Editing a minibinder against an ASCH domain protein

The target is an ASCH domain-containing protein from Rhodobacterales, or possibly one domain of it: MVAYNFLPEFSAAIQAGEKWSTIRPNGKRAHARAGQELQLYTGMRSPRCALLLRVPCAAAMPIEIHRDAAYVNGERRDNPAYFETLAAMEGFANFGNMQAWFDRRYGLPVLDFTQIKWAWATRIEGDAA

The starting design is a 63-residue minibinder: MMKEIKKILKKYKKEGKPYNEVYEKLQKKFPELTPEIIVYAIEAFLSGEFPESLEELKKRVKK

Modelled complex:
Amino acid sequence: MVAYNFLPEFSAAIQAGEKWSTIRPNGKRAHARAGQELQLYTGMRSPRCALLLRVPCAAAMPIEIHRDAAYVNGERRDNPAYFETLAAMEGFANFGNMQAWFDRRYGLPVLDFTQIKWAWATRIEGDAA
Amino acid sequence: MMKEIKKILKKYKKEGKPYNEVYEKLQKKFPELTPEIIVYAIEAFLSGEFPESLEELKKRVKK
Repeated sequence: MVAYNFLPEFSAAIQAGEKWSTIRPNGKRAHARAGQELQLYTGMRSPRCALLLRVPCAAAMPIEIHRDAAYVNGERRDNPAYFETLAAMEGFANFGNMQAWFDRRYGLPVLDFTQIKWAWATRIEGDAA
Repeated sequence: MMKEIKKILKKYKKEGKPYNEVYEKLQKKFPELTPEIIVYAIEAFLSGEFPESLEELKKRVKK
């Protein structure tokens, strides 16, 4: 199983089933793979740590975010409908907001990142609904 | 199967249903589909890139 921490601002969308992916930089620890359990937290390593969901990882793919395209597993994606879908999956109102968030935090283009997508399972054990 | 999935997705999109409700509907209707396939089908539909065959969808999931 693999744990991911989220800023509190994403908690509601995660628990409501509106956000179903996260984009994370690659590091020394491997990201989740399809079939592994994800534990989605807010406030990790604090007294306010809360488990939001336990869900199966559905996919993990390398991703790059550029100003005018994304590359998913090396395939260029520049379809506006895809951009809107990607942003919604990530919990943003639109692609421009998502780009601005990543630009502010990391600087565009973001390279060497992974998109982790999760399935939804009915009646997942946990404190969050 | 792909036409049925697309029909369900069109209906749920028109009704404004969230991801979790769409996922649950597809899982119940098509218990033979894996989580990976269901998630990719939803994403592909919303992106305007819904494949015509299950084999093509499975290729994307394998990556």

The site on the target includes two tryptophans, W20 and W120, and the small residues G17, A58 and A119. It extends to a helical surface bearing Y82, T85 and M89, with positive charges at R77 and K117. The binder meets it mainly with helices 2 and 3.

All structures and binding effects here are model predictions, so experiments might show something different. Each round edits the best design so far, called the reference.

1. Q: What does Y19L/Q27I/E36R/L46F do? In helix 2, binder Y19 rests on target W20 and hydrogen-bonds to the target's W118 backbone, while Q27 grazes target W120. In helix 3, E36 touches target A34 and A58, and L46 touches target W20 and T85. A: The variant scores far below the starting design and is dropped. The model cannot place it reliably, and no one edit can be blamed.

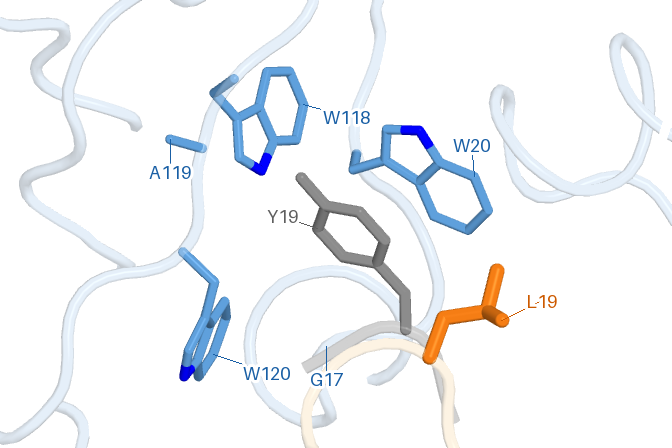
Y19L is overlaid on the earlier pose near target W20 and W118, with the old side chain gray, the new one orange and target residues blue. Here and below, any dashes link polar atoms that lie close in one sampled model; the discussion ignores those that don't recur across predictions.

2. Q: How about R60K, in helix 4, where the binder's arginine sits near the like charge of target R77? A: It scores about level with the reference and is not kept. The lysine has no lasting target contact, while binder E36 gains target A59 and binder V39 loses target A119. The original repulsion probably costs little.

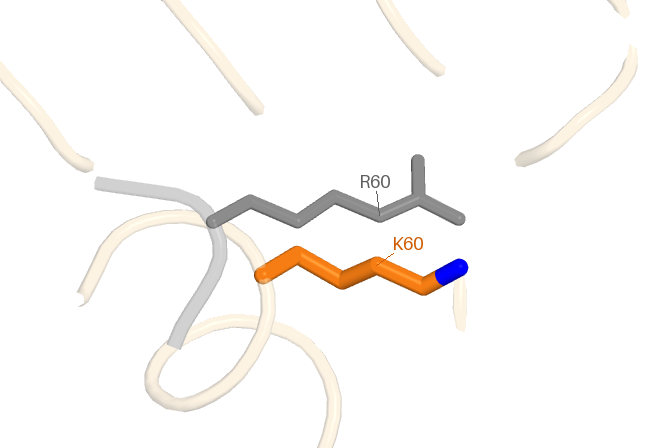
R60K is shown with no target residue close enough to draw.

3. Q: What follows from Y19R/Y23R/E36L/L46S? The binder's tyrosines cover target W20, A119 and W120, its E36 meets target A34 and A58, and its L46 meets target W20 and T85. A: By the model, this design is far less likely to bind, and the reference stands. No dependable pose emerges. Two added positive charges may suit this largely nonpolar patch poorly, though the other edits could matter as much.

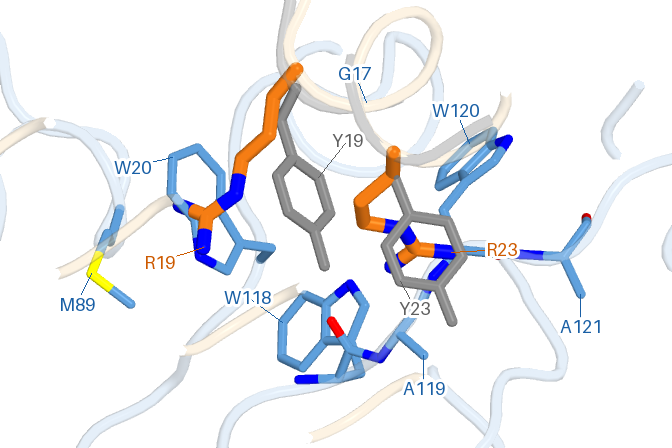
Y19R and Y23R are overlaid on the earlier pose beside target W20, A119 and W120.

4. Q: What happens with N20S, in helix 2? Binder N20 lies against target G17 and W120 and shares a backbone-to-backbone hydrogen bond with that glycine. A: The edit scores above the starting design and becomes the reference. Serine keeps the same contacts, while binder V39 loses target A119. The contacts do not explain the gain, although a smaller side chain may fit more easily so near the target backbone.

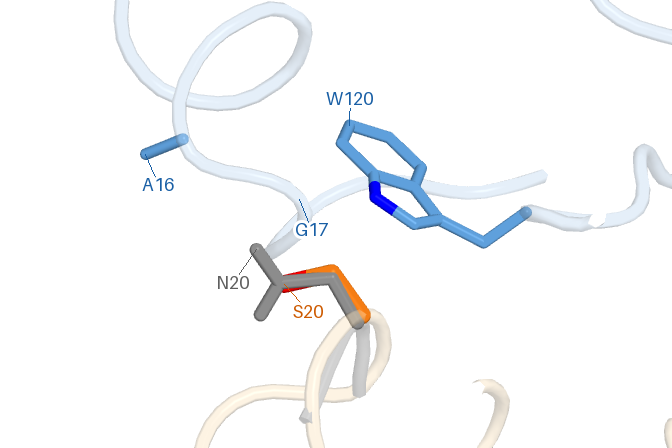
N20S is shown with target A16, G17 and W120.

5. Q: Does S47T make a difference? Binder S47, in helix 3, touches target Y82 and hydrogen-bonds through its backbone to target N79. A: The design is about as likely to bind, by the model, so serine stays. Threonine reaches target Y82 and T85, but other contacts shift: target W20 gains binder V39 and loses binder L46, and the hydrogen bonds to target N79 disappear. Gains and losses may cancel.

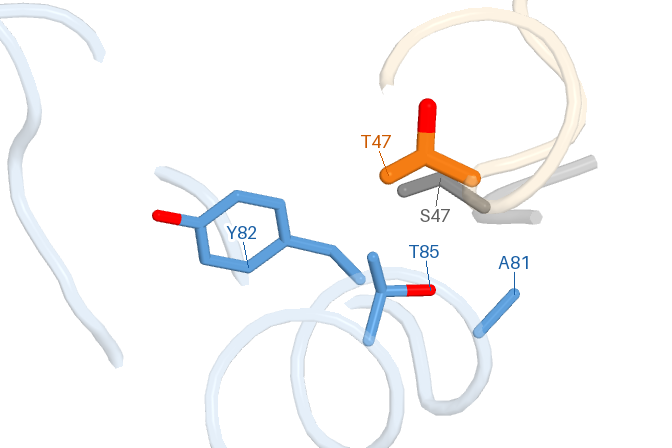
S47T is shown with target A81, Y82 and T85.

6. Q: What comes of E36M, which replaces a helix 3 glutamate lying against target A58? A: It scores far below the reference and is discarded. The binder adopts a different pose, in which the methionine only brushes target E84 and T85. Glutamate may help select the original orientation, though its contact with an alanine does not reveal how.

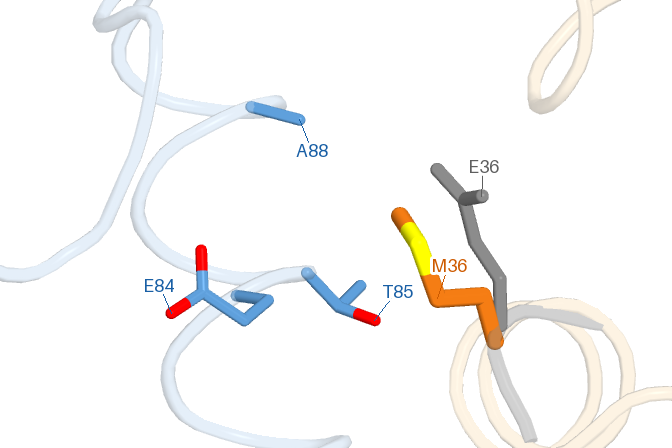
E36M is shown near target E84, T85 and A88, with the old binder overlaid on the new pose.

7. Q: How does V22T/E24L/S47I fare? Binder V22 has no regular target contact, E24 leans on target W120, and S47 meets target Y82 and N79. A: The model finds it more likely to bind, and all three edits join N20S in the reference. Binder T22 stays off the target, L24 rests on target W120, and I47 covers target Y82 and T85, without the bond to target N79. Among other shifts, target W20 exchanges binder L46 for V39 and I42. Nonpolar side chains against aromatic rings plausibly help, but no edit is isolated.

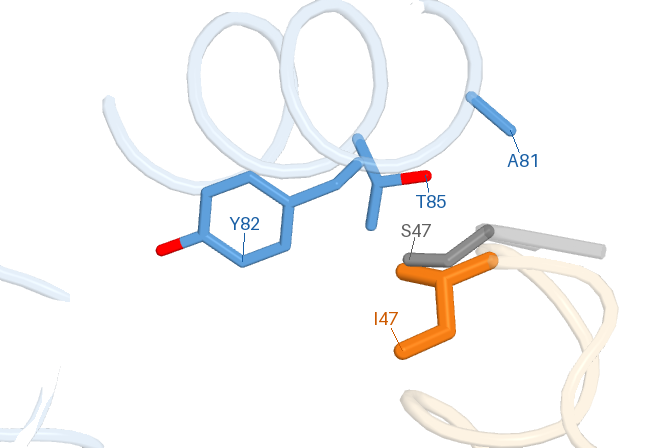
S47I is shown with target A81, Y82 and T85.

8. Q: What about Y23H/L24Y/I42A/E43Y? Binder Y23 and L24 share target W120, I42 touches target W20, and E43 forms a salt bridge with target K117. A: The set scores far below the reference and is left behind. There is no trustworthy pose to inspect. Removing the charge pair and altering the packing on both tryptophans could each contribute.

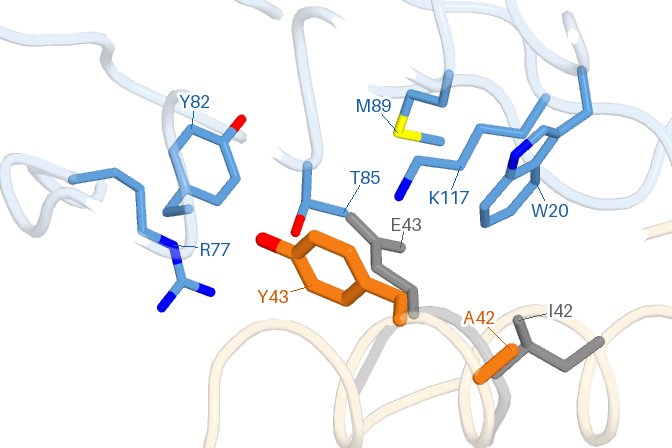
E43Y and I42A are overlaid on the earlier pose near target W20, M89 and K117.

9. Q: What does Y19E do alone? Binder Y19 touches target W20 and W120 and hydrogen-bonds to the target backbone at G17 and W118. A: Binding becomes far less likely, by the model, so the edit is rejected. The binder finds no convincing placement. A likely cause is the cost of putting a negative charge beside tryptophan rings and backbone carbonyls.

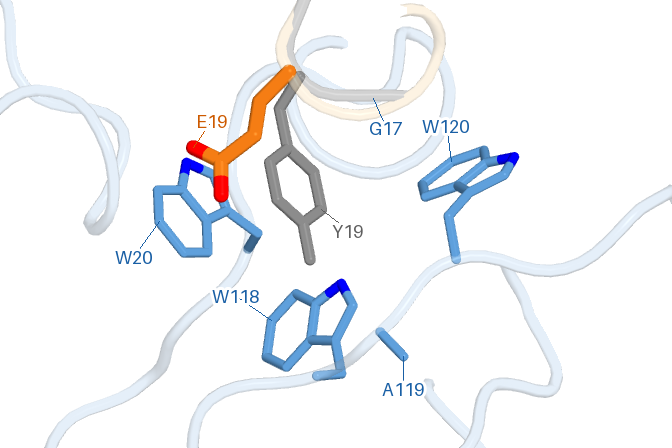
Y19E is overlaid on the earlier pose among target G17, W20, W118 and W120.

10. Q: And Y23S, where the binder's helix 2 ring lies across target A119 and W120? A: This scores far below the reference, and tyrosine stays. Serine hydrogen-bonds to the target's W120 backbone and binder Q27 reaches target A121, but binder Y40 leaves target M61 and binder L46 loses its hydrogen bond to target T85. The new polar contact apparently cannot replace the ring's broad packing surface.

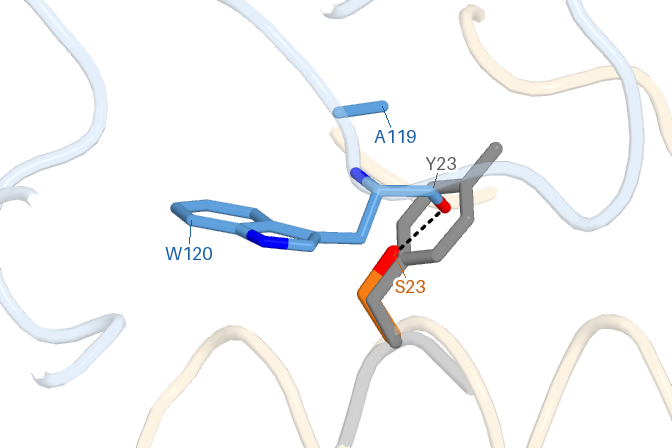
Y23S is shown with target A119 and W120.

11. Q: What is the effect of P35K/Y40Q/L46E, all in helix 3? Binder P35 skims target A119, Y40 touches target M61, and L46 sits against target T85. A: The model rates the variant far less likely to bind, leaving the reference unchanged. Its pose is uncertain. Charged or polar groups may be costly where nonpolar surfaces meet, but the three effects cannot be separated.

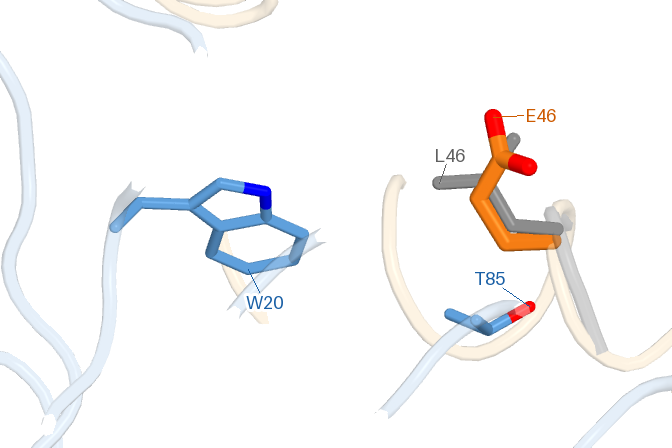
L46E is overlaid on the earlier pose near target W20 and T85.

12. Q: How does S20E compare? Binder S20 nestles against target G17 and W120, with a backbone hydrogen bond to the glycine. A: It falls far below the reference, which keeps serine. No reliable complex is predicted. Since serine also outscores asparagine here, the spot probably has little room for a longer side chain, especially a charged one.

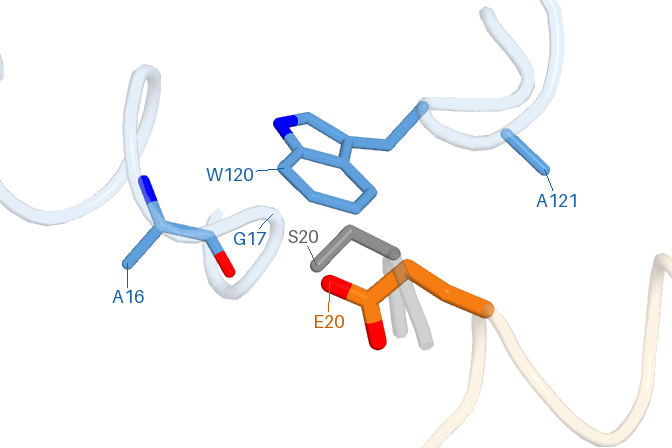
S20E is shown with target A16, G17, W120 and A121.

13. Q: What results from S20N/Q27R/I42E? Binder S20 meets target G17 and W120, Q27 just reaches that tryptophan, and I42 rests on target W20. A: The design is far less likely to bind, by the model, and is set aside. It has no settled pose. Asparagine at position 20 docks in the starting design, so suspicion falls more on the new charges, perhaps the glutamate facing target W20.

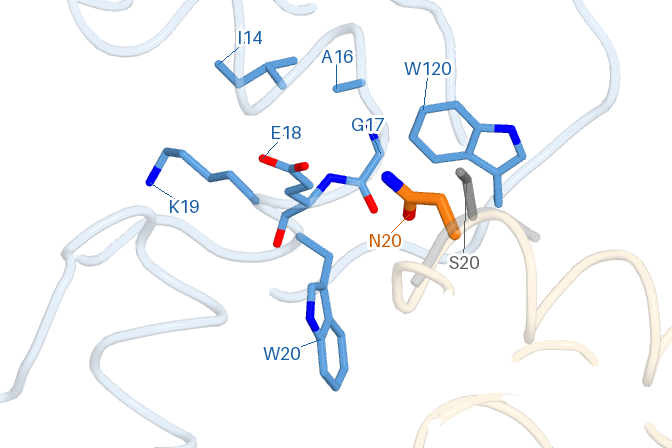
S20N is overlaid on the earlier pose near target G17, W20 and W120.

14. Q: Where does Y23I/P35I/E36F land? Binder Y23 covers target A119 and W120, P35 lightly touches target A119, and E36 meets target A58. A: It scores far below the reference and goes no further. The model is unsure where it sits. Binder Y23 and E36 have each proved sensitive to a single edit, so losing either could account for this.

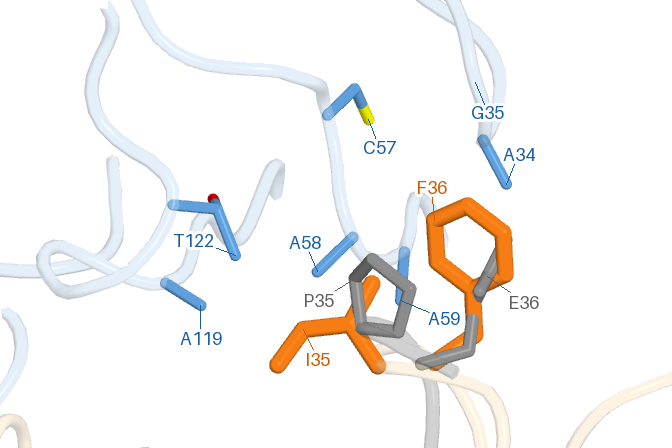
E36F and P35I are shown with target A34, A58, A59 and A119.

15. Q: What does S20N/T22V/Y40F/S53T bring? Binder S20 touches target G17 and W120, and Y40 touches target M61, while T22 and the loop residue S53 make no consistent target contact. A: The variant scores below the reference and is not adopted. Binder N20 keeps serine's contacts, F40 touches target A59 and M61, and the other two remain off the target. The decline fits round 4's preference for serine, though the other edits may contribute.

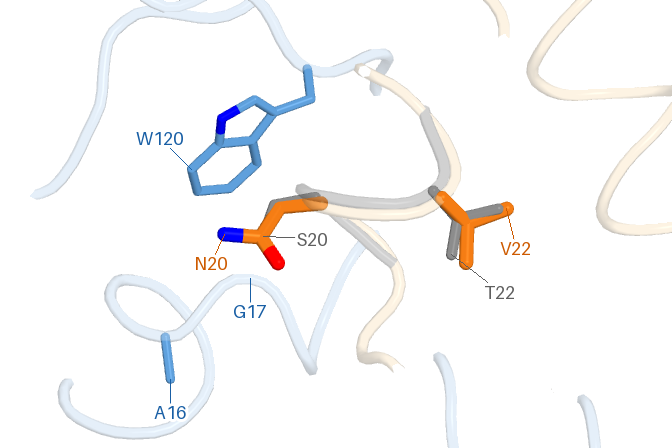
S20N and T22V are shown with target A16, G17 and W120.

16. Q: What happens with V39I, in helix 3, where the binder's valine sits among target W20, A58 and A119? A: The two designs score about the same, and valine is retained. Isoleucine touches the same residues. Elsewhere, packing is gained on target A59, M89 and A121, while binder I42 leaves target W20 and hydrogen bonds to target W118 and T85 are lost. The extra carbon seems to be accommodated without net benefit.

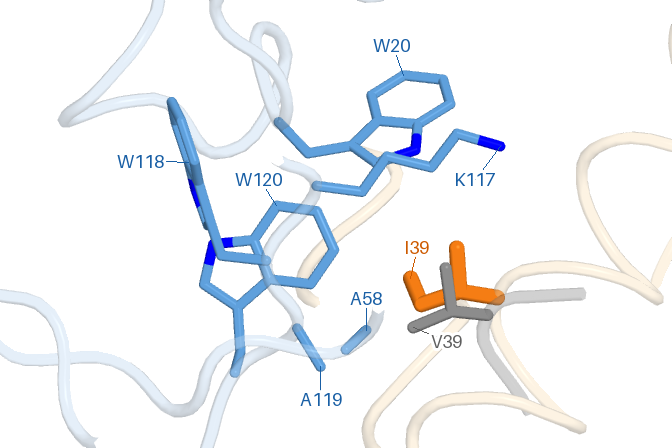
V39I is shown with target W20, A58 and A119.

17. Q: What about V39E, at that same position against target W20, A58 and A119? A: By the model, it is far less likely to bind, so the reference holds. No clear pose is found. With valine and isoleucine both accepted, the probable trouble is burying a charge in a nonpolar patch.

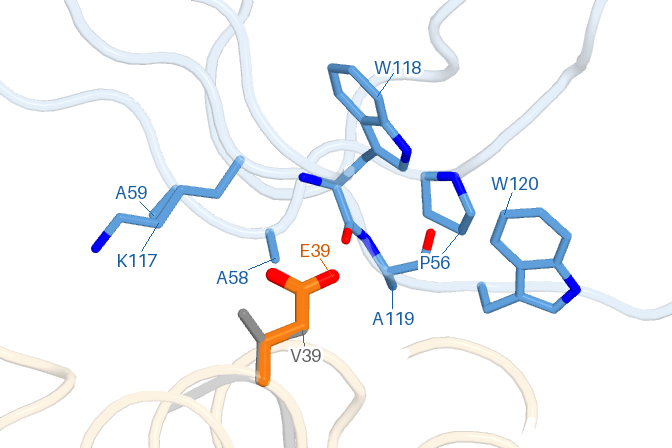
V39E is overlaid on the earlier pose near target A58, K117 and A119.

18. Q: How does Y19Q/L24F/I37V/F50L turn out? Binder Y19 touches target W20 and W120 and bonds to the target backbone at G17 and W118. Binder L24 rests on target W120, while I37 in helix 3 and F50 in a loop have no stable target contact. A: It scores above the reference, and all four edits are kept. Binder Q19 retains target G17 and W20 but gives up the other contacts, and F24 spans target W120 and A121. Binder E43 gains target M89, while the contact with target M61 and the hydrogen bond to target T85 are lost. Neutral glutamine may avoid glutamate's penalty, and phenylalanine may add useful packing, but the credit belongs to the set.

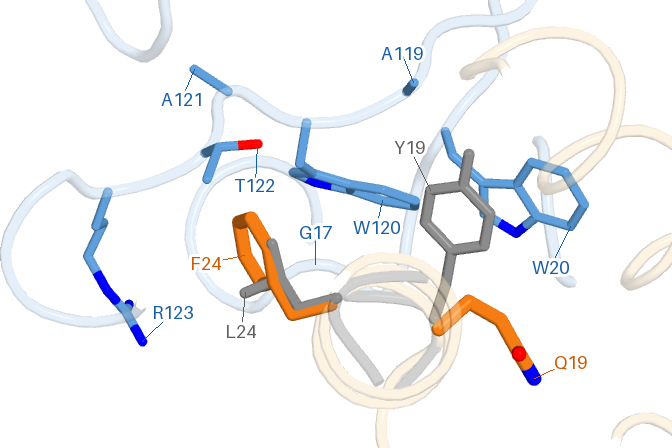
Y19Q and L24F are shown with target G17, W20, W120 and A121.

The best design comes from round 18 and is far more likely to bind than the start, by the model. It carries Y19Q/N20S/V22T/E24F/I37V/S47I/F50L: MMKEIKKILKKYKKEGKPQSETYFKLQKKFPELTPEVIVYAIEAFLIGELPESLEELKKRVKK

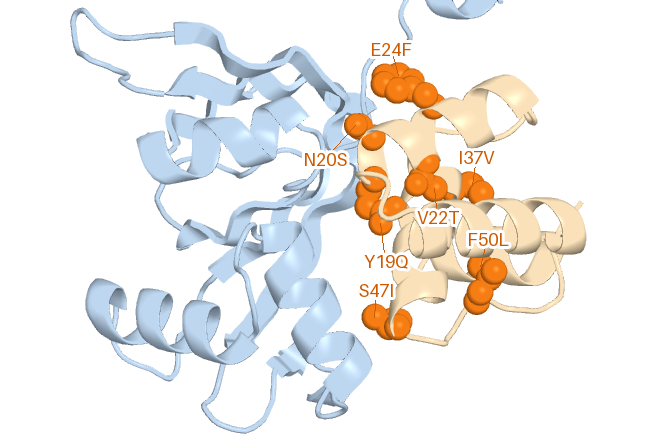
The final complex has the target in pale blue and the binder in pale orange, with side chains that differ from the start as orange spheres.

What does this target want from a binder? On helix 2, the predictions favor a small serine at position 20, close to target G17, and tyrosine at 23, across target A119 and W120. Single edits support both choices. Leucine and then phenylalanine at binder position 24 appear in improved designs, which suggests a nonpolar partner for target W120. Binder position 19, beside target W20, can hold tyrosine or, in the final combination, neutral glutamine.

On helix 3, the predictions favor glutamate at 36 and valine or isoleucine at 39. The best design also sets its I42 against target W20, its L46 against target T85, and its I47 across target A81, Y82 and T85. Binder E43 and the loop residue E49 form salt bridges with target K117 and R77 respectively. The value of these last five side chains is not tested one at a time.

The clearest things to avoid, by the model, are glutamate at binder positions 19, 20 or 39, shrinking Y23 to serine, and replacing E36 with methionine. Overall, the predictions favor snug, uncharged side chains in the patch around the target's tryptophans, with the binder's glutamates at 36, 43 and 49 left in place.